The target is a cupin domain-containing protein, possibly a single domain of it: MQAFGDYTVVSHHEFPECSLRVLRLEPGQEVAPHYHAHCAQSYLALDGSVEVRVGEVRTVLAPGQAQRVPTGQVHGIRPVGGPATVLSVSVPPLRADDHFPIGAATGEVVSRE

The starting binder is an antibody Fv: VH: EVQLVESGGGLVQPGGSLRLSCAASGFTVSKTWIHWVRQAPGKGLEWVASILAKPGLIYYADSVKGRFTISADTSKNTAYLQMNSLRAEDTAVYYCARVSIYWDDDPYIRRDYWGQGTLVTVSS VL: DIQMTQSPSSLSASVGDRVTITCRASQSISSALAWYQQKPGKAPKLLIYSATTLQSGVPSRFSGSRSGTDFTLTISSLQPEDFATYYCQQSYDQPYTFGQGTKVEIK

The two are predicted to dock like this:
Amino acid sequence: MQAFGDYTVVSHHEFPECSLRVLRLEPGQEVAPHYHAHCAQSYLALDGSVEVRVGEVRTVLAPGQAQRVPTGQVHGIRPVGGPATVLSVSVPPLRADDHFPIGAATGEVVSRE
Amino acid sequence: EVQLVESGGGLVQPGGSLRLSCAASGFTVSKTWIHWVRQAPGKGLEWVASILAKPGLIYYADSVKGRFTISADTSKNTAYLQMNSLRAEDTAVYYCARVSIYWDDDPYIRRDYWGQGTLVTVSS
Amino acid sequence: DIQMTQSPSSLSASVGDRVTITCRASQSISSALAWYQQKPGKAPKLLIYSATTLQSGVPSRFSGSRSGTDFTLTISSLQPEDFATYYCQQSYDQPYTFGQGTKVEIK
């Protein structure tokens, strides 16, 4: 996925208060750098380990550990040491038009397709 | 090369208005966070306002809410700080800044870009 | 807003001294903490980001550390050019608030 990286959405659940996504990342896959303008997110590792990058901060999450992503913060995720499964929680629910990918070399918002 | 240049500072009476400009080169101002930070004479740094123009996230310090307006003009690649109802405590050097995280490299490279500052003096 | 409480407000030290400056965040900010150096009449200069990462070109006598919401900037052997005011700033969530500053004076 050019705008979202290369990963599998295992499930998506939407409620009035939040949306939940379960993501699967195989080695070499990622959630590419991007931000959201209308929600905050939290990522929680369910199986395997992931590196979550939020702005300038890099954090490795083992299963059961979580990382908050404030609204407007650039973030991305990569599996560490093997495949991983993560829960993504968006508050309020993630909007379809609320994904702003970042050019890795420029740090600027790129055009969406 | 990324550069930021502030202008528009000067002497103004209390209750007056002034518009500061932050002219950017080497990047697109509407596609990244731009910050205004001020420093009163002999005092510390105070964050004032931030904008991410695409799609329009704006934040203000409580001390300036309702009086200051941050904006960006893509055609001129310039951010603005419109300051109304100015008070003596708004006297400061005003900086604009961009904080960039470059995701090409591992580890991350962070760079700050600050203008030279522009002085605003509010005096009766 | 996240409050950053910086101490001390000023200190005097001799060349060669170890200097320690602290900041406390009012809530968890992960490691999203920057340290700036500012000399009179100049814009702030980034020294450290992500609590412990030294910016390119910054001398190795500067270091940062984190314990929970407590952050420390250390200058291991103070040099004459380190006379400046130092600020912490959290970069976790808007608004990106600053500490009050610490003025370091050479005896």

The site combines target strands carrying Arg53, Arg58 and Arg68 with loops around Tyr35, Glu56, Gln73 and the stretch from Ala104 to Val109. Binder residues are marked VH or VL, and unmarked residues belong to the target. Numbering is sequential along each chain and follows no antibody scheme. All structures and outcomes here are computational: prediction, not an assay, decides each comparison. The starting design serves as the current lead until a variant surpasses it.

In round 1, the VH I101Q, VL Y49V form of the binder is predicted to grip the target far less tightly. In the current lead, VH Ile101 lies against Gly55 and Glu56, and the framework residue VL Tyr49 also rests on Glu56. The variant cannot be placed reliably on the target, so its contacts are unknown. Poorer packing around this loop is a plausible cause.

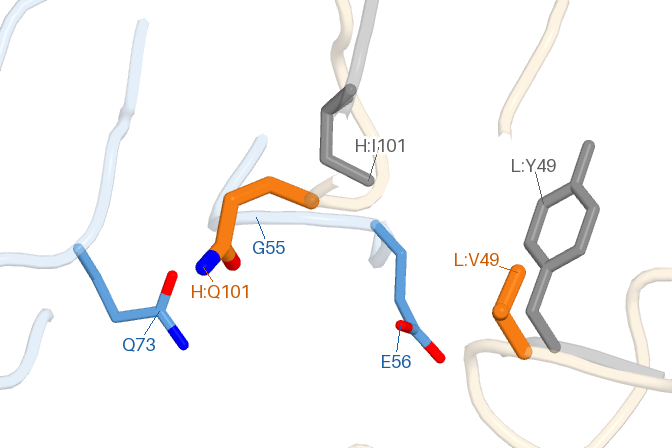
VH I101Q and VL Y49V are laid onto the earlier pose near Gly55, Glu56 and Gln73, with old side chains gray, new ones orange and target residues blue. Dashes in these pictures mark polar contacts in a single prediction; only those that persist from model to model count as bonds in the text.

In round 2, the binder undergoes VH D105S and VH D106Y, and its complex is expected to form more readily. Within CDR-H3, VH position 105 makes no lasting contact before or after, while VH position 106 trades a salt bridge with Arg58 for packing against it. An aromatic ring may suit the arginine's flat guanidinium group, although removing two negative charges could also matter. VL Tyr96 loses its hydrogen bond to Gln73. Both mutations enter the current lead.

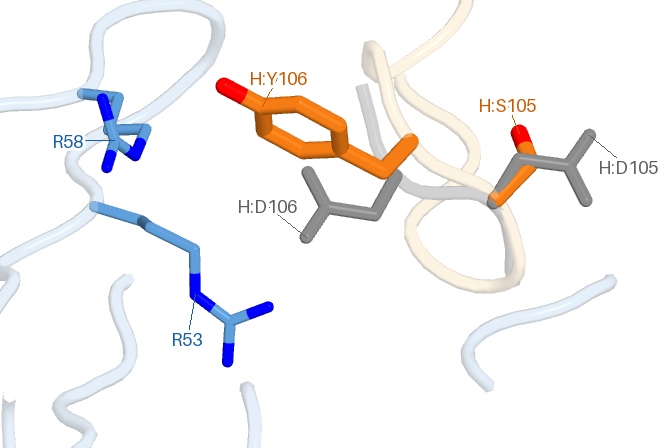
VH D106Y and VH D105S are shown with Arg53 and Arg58.

In round 3, VH W103S with VL Y92Q makes for a far worse predicted binder. VH Trp103 in CDR-H3 spans Pro33, Arg53, Gly55, Val74, His75 and Ala104, whereas serine retains only the Pro33 contact and a backbone hydrogen bond with Ala104. In CDR-L3, VL Gln92 merely grazes Pro70 and Gln73, both of which the tyrosine engages. Lost aromatic surface probably outweighs the new contacts between VH Tyr106 and Glu51.

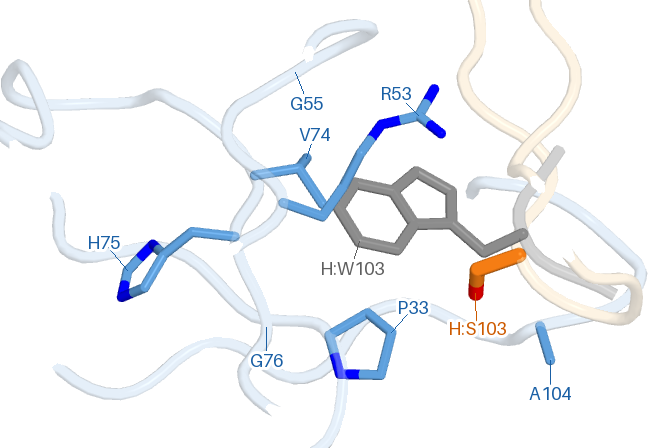
VH W103S is shown with Pro33, Arg53, Val74, His75 and Ala104.

Under VH Y102S and VH W103L in round 4, the computed affinity moves sharply downward. VH Tyr102 lies against Ala105 and Thr106, and serine replaces that packing with a hydrogen bond to the Ala105 backbone. VH Leu103 keeps only the Pro33 contact and the backbone bond with Ala104. Although hydrophobic, leucine appears to lack the breadth needed to cover the tryptophan's site.

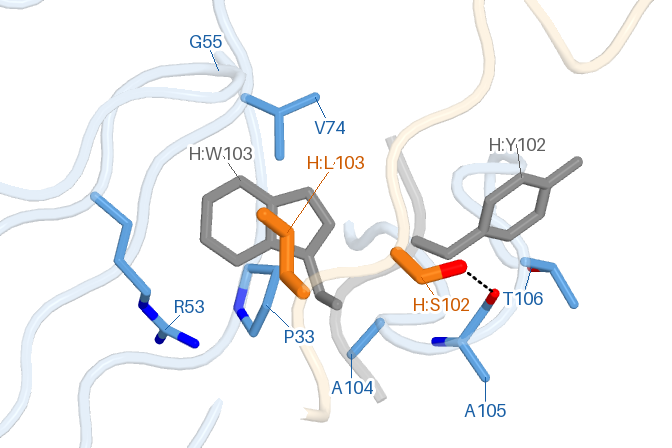
VH W103L and VH Y102S appear with Pro33, Arg53, Ala104, Ala105 and Thr106.

The VH Y102W, VL Y92L form in round 5 is modelled as holding the target much less tightly. VH Trp102 reaches Ala105 but not Thr106, while VL Leu92 preserves both the Pro70 packing and the backbone hydrogen bond to Gln73. VH Trp33 gains packing on Gly72. These modest changes do not explain so large a loss.

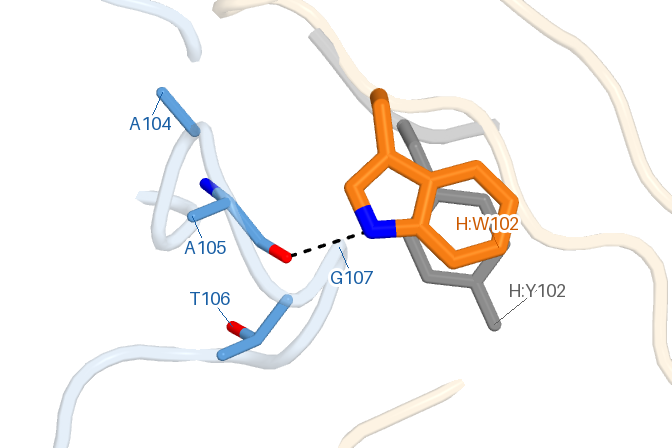
VH Y102W is drawn beside Ala104, Ala105, Thr106 and Gly107.

When the binder takes VH L57Y and VH I101N in round 6, its complex is predicted to form far less readily. In CDR-H2, VH Leu57 touches Ala37, but tyrosine finds no stable partner. VH Asn101 leaves Gly55 and Glu56 and only brushes Gly107. The binder shifts on the target, and VH Lys54 loses its contacts with Tyr35 and Val109. Either aliphatic residue, or both, may help seat the Fv.

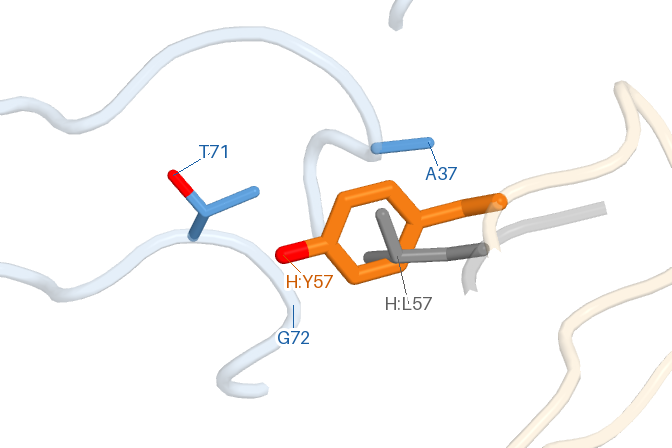
VH L57Y is shown with Ala37, Thr71 and Gly72.

In round 7, VH I101V with VL S91R is expected to make a worse binder. The shorter VH Val101 keeps Glu56 but no longer reaches Gly55. In CDR-L3, VL Arg91 retains the backbone bond to Gln73 but loses the serine's hydrogen bond to Glu56, and the VL Ser50 backbone also releases Glu56. Arginine forms no salt bridge in return, suggesting that fit around this glutamate matters more than added positive charge.

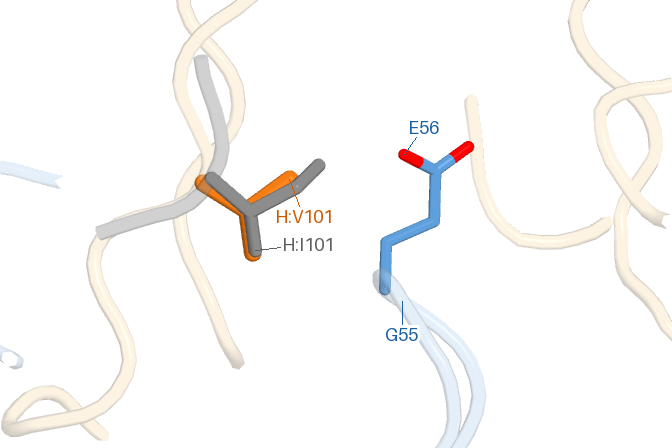
VH I101V appears beside Gly55 and Glu56.

Under VH K54V and VL D93E in round 8, the predicted affinity moves upward. VH Val54 in CDR-H2 keeps the lysine's backbone bond to Tyr35 and its packing against Phe100 and Val109. VL Glu93 in CDR-L3 likewise keeps the Arg68 salt bridge and the Pro70 contact. Elsewhere, VH Arg110 adds packing on Glu56, and VL Tyr96 regains its bond to Gln73. Valine may better suit its nonpolar neighbours, and glutamate may reach Arg68 more easily, but their effects cannot be separated. Both mutations join the current lead.

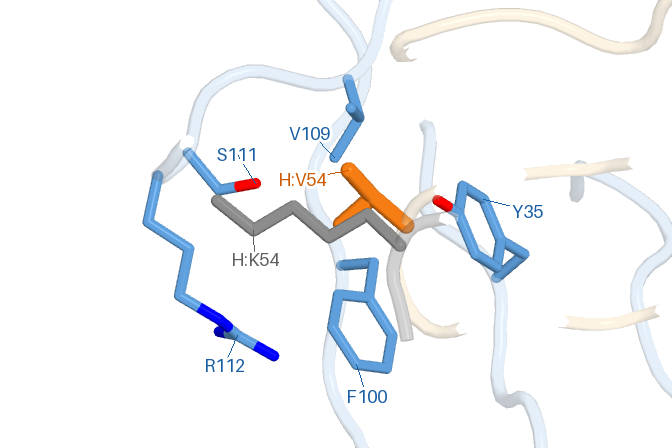
VH K54V is shown with Tyr35, Phe100 and Val109.

In round 9, the VH F27L, VL S50I form is predicted to grip the target less tightly. VH position 27 in CDR-H1 only skims Glu108 with either residue. In CDR-L2, VL Ser50 hydrogen-bonds to both the side chain and the backbone of Glu56, whereas isoleucine offers packing alone. Those missing bonds are a likely contributor, though VH Thr28 also loses a hydrogen bond to Glu108.

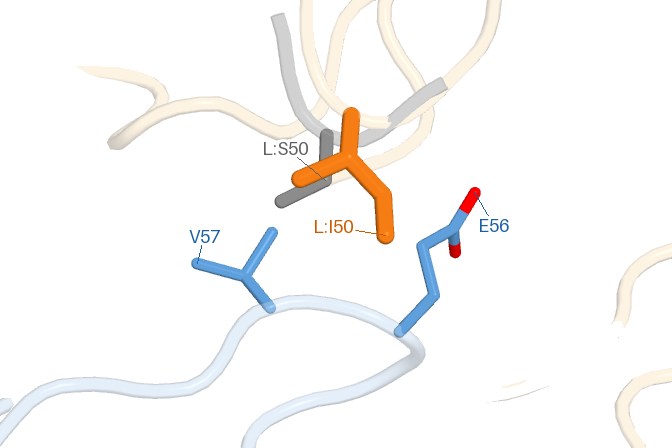
VL S50I is drawn with Glu56 and Val57.

With VH K31Y and VL S30F in round 10, the complex is expected to form much less readily. In CDR-H1, VH Tyr31 keeps the lysine's packing and backbone bond with Val109 but drops Glu108. VL Phe30 turns a glancing CDR-L1 contact into packing on Gln67, while VH Val54 parts from Phe100 and Val109. A flexible, positive lysine may suit the acidic Glu108 better than a ring does.

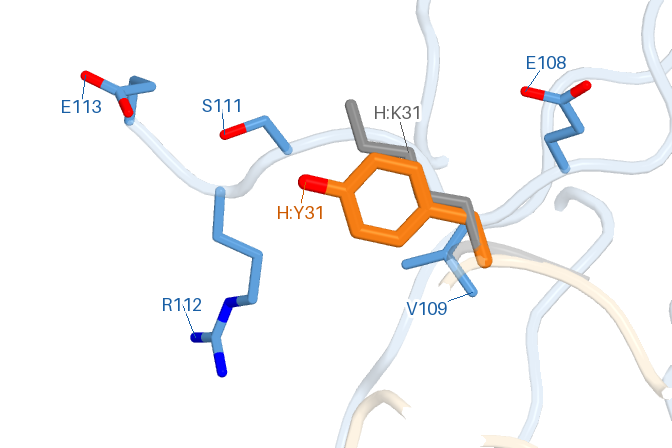
VH K31Y appears with Glu108, Val109, Ser111, Arg112 and Glu113.

In round 11, VH V54I with VL S91D makes for a far worse binder in the prediction. No reliable placement emerges, so the new contacts cannot be read. In the current lead, VH Val54 sits against Phe100 and Val109, and VL Ser91 hydrogen-bonds to Glu56. Aspartate would plausibly repel that glutamate, although crowding by the larger isoleucine cannot be excluded.

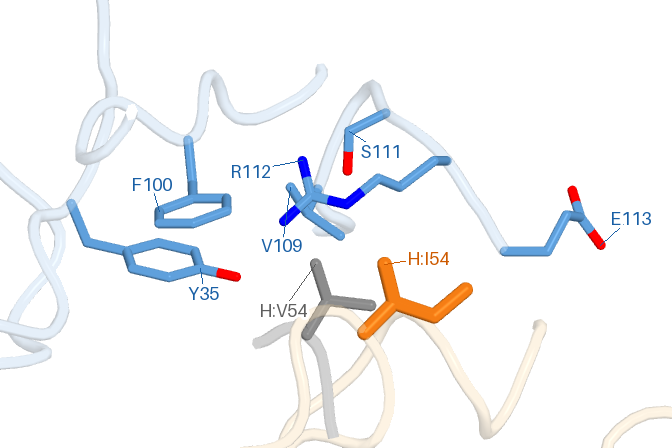
VH V54I is laid onto the earlier pose near Tyr35, Phe100 and Val109.

Under VH P55Y and VH Y108F in round 12, the modelled affinity falls. In CDR-H2, VH Tyr55 keeps the proline's Phe100 contact, exchanges Ala37 for Val109 and bonds to the Pro101 backbone. In CDR-H3, VH Phe108 stays on Arg53 and adds packing on Glu56, Val57 and Arg58, but without the hydroxyl it loses hydrogen bonds to Glu51 and Arg78. VH Thr28 also loses its bonds to Glu108. The added packing apparently does not repay these polar losses.

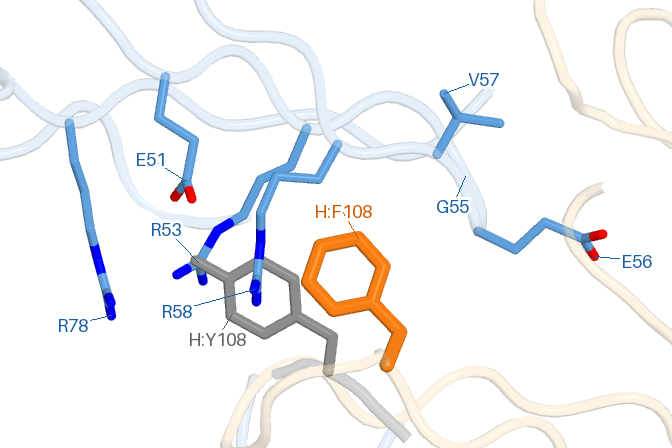
VH Y108F is shown with Glu51, Arg53, Glu56, Arg58 and Arg78.

The VH D104G, VL Y49N form in round 13 is computed to hold the target less tightly. VH Asp104 in CDR-H3 lies along Ala104 and Ala105 and pairs with the Ala104 backbone, whereas glycine keeps only a faint contact with Ala104. VL Asn49 replaces the tyrosine's packing on Glu56 with a hydrogen bond. Glycine may loosen the loop, and the lost ring may add to the cost.

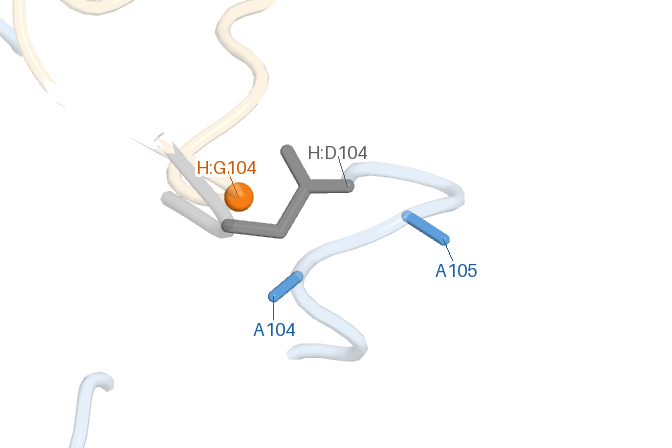
VH D104G is drawn beside Ala104 and Ala105.

If the binder undergoes VH K31F and VH W103D, as in round 14, its complex is predicted to form far less readily. VH Phe31, like the earlier tyrosine, keeps Val109 and loses Glu108. VH Asp103 touches only Pro33 and Ala104, giving up the tryptophan's wider packing and its backbone bond. It forms no salt bridge with Arg53, which suggests that this part of the site rewards broad packing over charge.

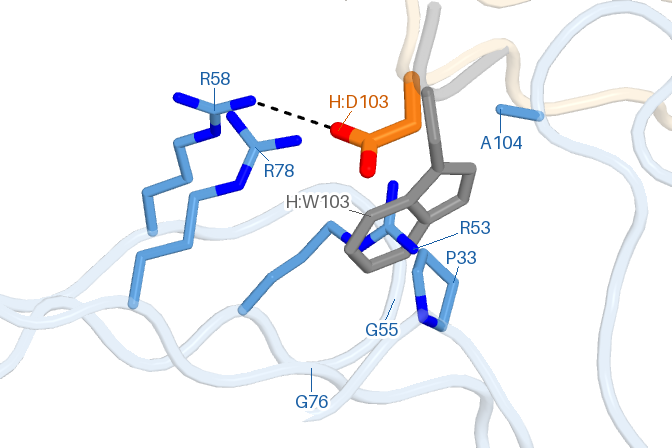
VH W103D appears with Pro33, Arg53, Gly76 and Ala104.

In round 15, VH V54A with VH Y106D makes for a weaker predicted binder. VH Ala54 keeps the backbone bond to Tyr35 but falls short of Phe100 and Val109. In the current lead, VH Tyr106 hydrogen-bonds to Glu51 and Arg58, while the restored aspartate scarcely meets Arg58. Both mutations remove contacts, so either could account for the decline.

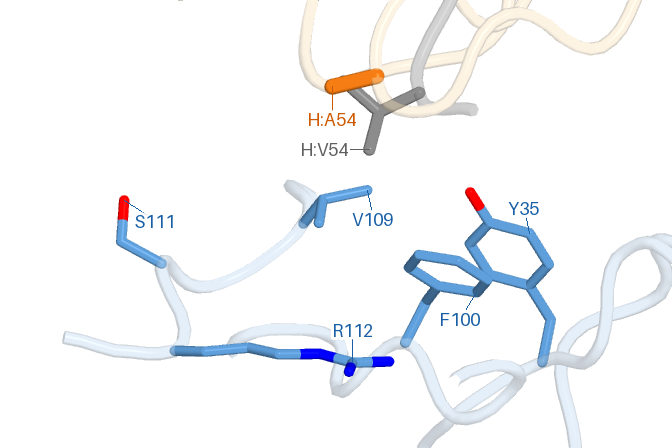
VH V54A is shown with Tyr35, Phe100 and Val109.

Under VH R110M and VL Y49R in round 16, the expected affinity moves downward. VH Met110 in CDR-H3 still rests on Glu56 but cannot make the arginine's salt bridge. VL Arg49 hardly reaches Glu56, so it neither takes over that bridge nor preserves the tyrosine's packing. As in round 7, a positive charge near this glutamate seems useful only when suitably positioned.

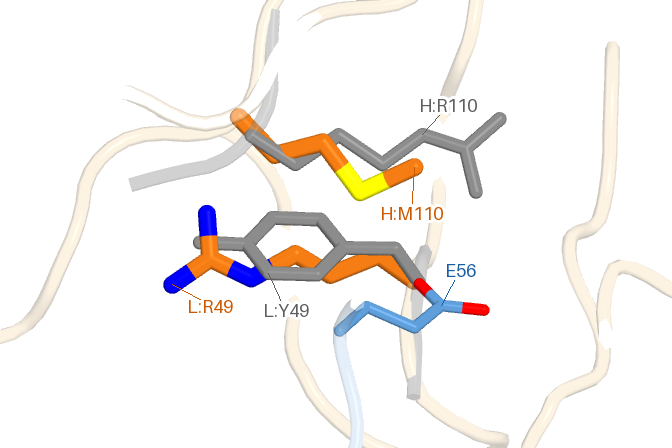
VH R110M and VL Y49R are drawn with Glu56.

With VH L57V and VH Y106D in round 17, the complex is predicted to form less readily. VH Val57 preserves the leucine's contact with Ala37. VH Asp106 gains a salt bridge with Arg53 but loses the tyrosine's bonds to Glu51 and Arg58, and VH Val54 separates from Phe100 and Val109. Together with rounds 2 and 15, this suggests a preference for tyrosine at VH position 106, although no variant isolates it.

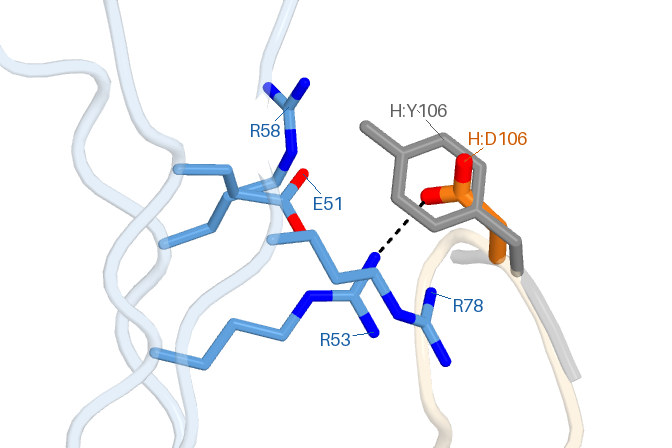
VH Y106D appears with Glu51, Arg53, Arg58 and Arg78.

The best design is the lead from round 8, which carries VH K54V, VH D105S, VH D106Y and VL D93E. It is predicted to bind far better than the starting design, and its interface is modelled with confidence.

Its sequence is: VH: EVQLVESGGGLVQPGGSLRLSCAASGFTVSKTWIHWVRQAPGKGLEWVASILAVPGLIYYADSVKGRFTISADTSKNTAYLQMNSLRAEDTAVYYCARVSIYWDSYPYIRRDYWGQGTLVTVSS VL: DIQMTQSPSSLSASVGDRVTITCRASQSISSALAWYQQKPGKAPKLLIYSATTLQSGVPSRFSGSRSGTDFTLTISSLQPEDFATYYCQQSYEQPYTFGQGTKVEIK

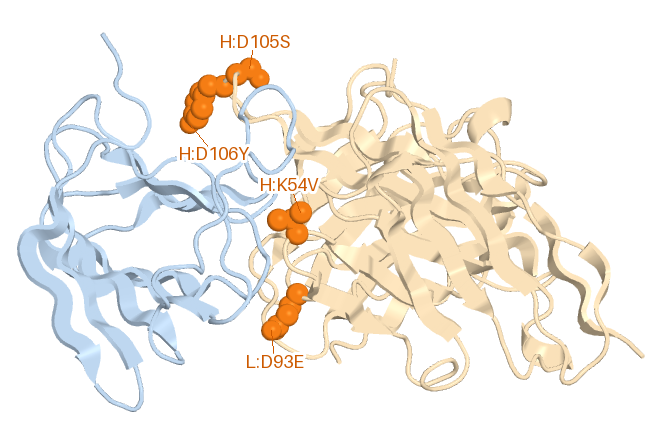
The whole final complex shows the target in pale blue and the binder in pale orange, with side chains that differ from the start as orange spheres.

Because the mutations come in pairs, preferences at single positions remain inferences. The predictions favor an aromatic CDR-H3, with VH Trp103 covering the surface around Pro33, Arg53 and Val74, and VH Tyr102 and VH Asp104 lying along the Ala104 loop. They favor tyrosines at VH positions 106 and 108, whose hydroxyls can both donate and accept hydrogen bonds among Glu51, Arg58 and Arg78. Around Glu56, they favor a close fit from both chains: packing by VH Ile101 and VL Tyr49, hydrogen bonds from small serines at VL positions 50 and 91, and a salt bridge from VH Arg110. The preferred interface also places VH Lys31 by Glu108, a compact nonpolar VH Val54 against Phe100 and Val109, VL Tyr92 on Pro70 and an acidic VL Glu93 facing Arg68.

The predictions disfavor shrinking VH Trp103, making VH position 101 polar, putting aromatic rings at VH positions 31 or 57, and replacing the serines beside Glu56 with bulky or charged residues. They also weigh against gaining a new contact at the expense of an established set of hydrogen bonds.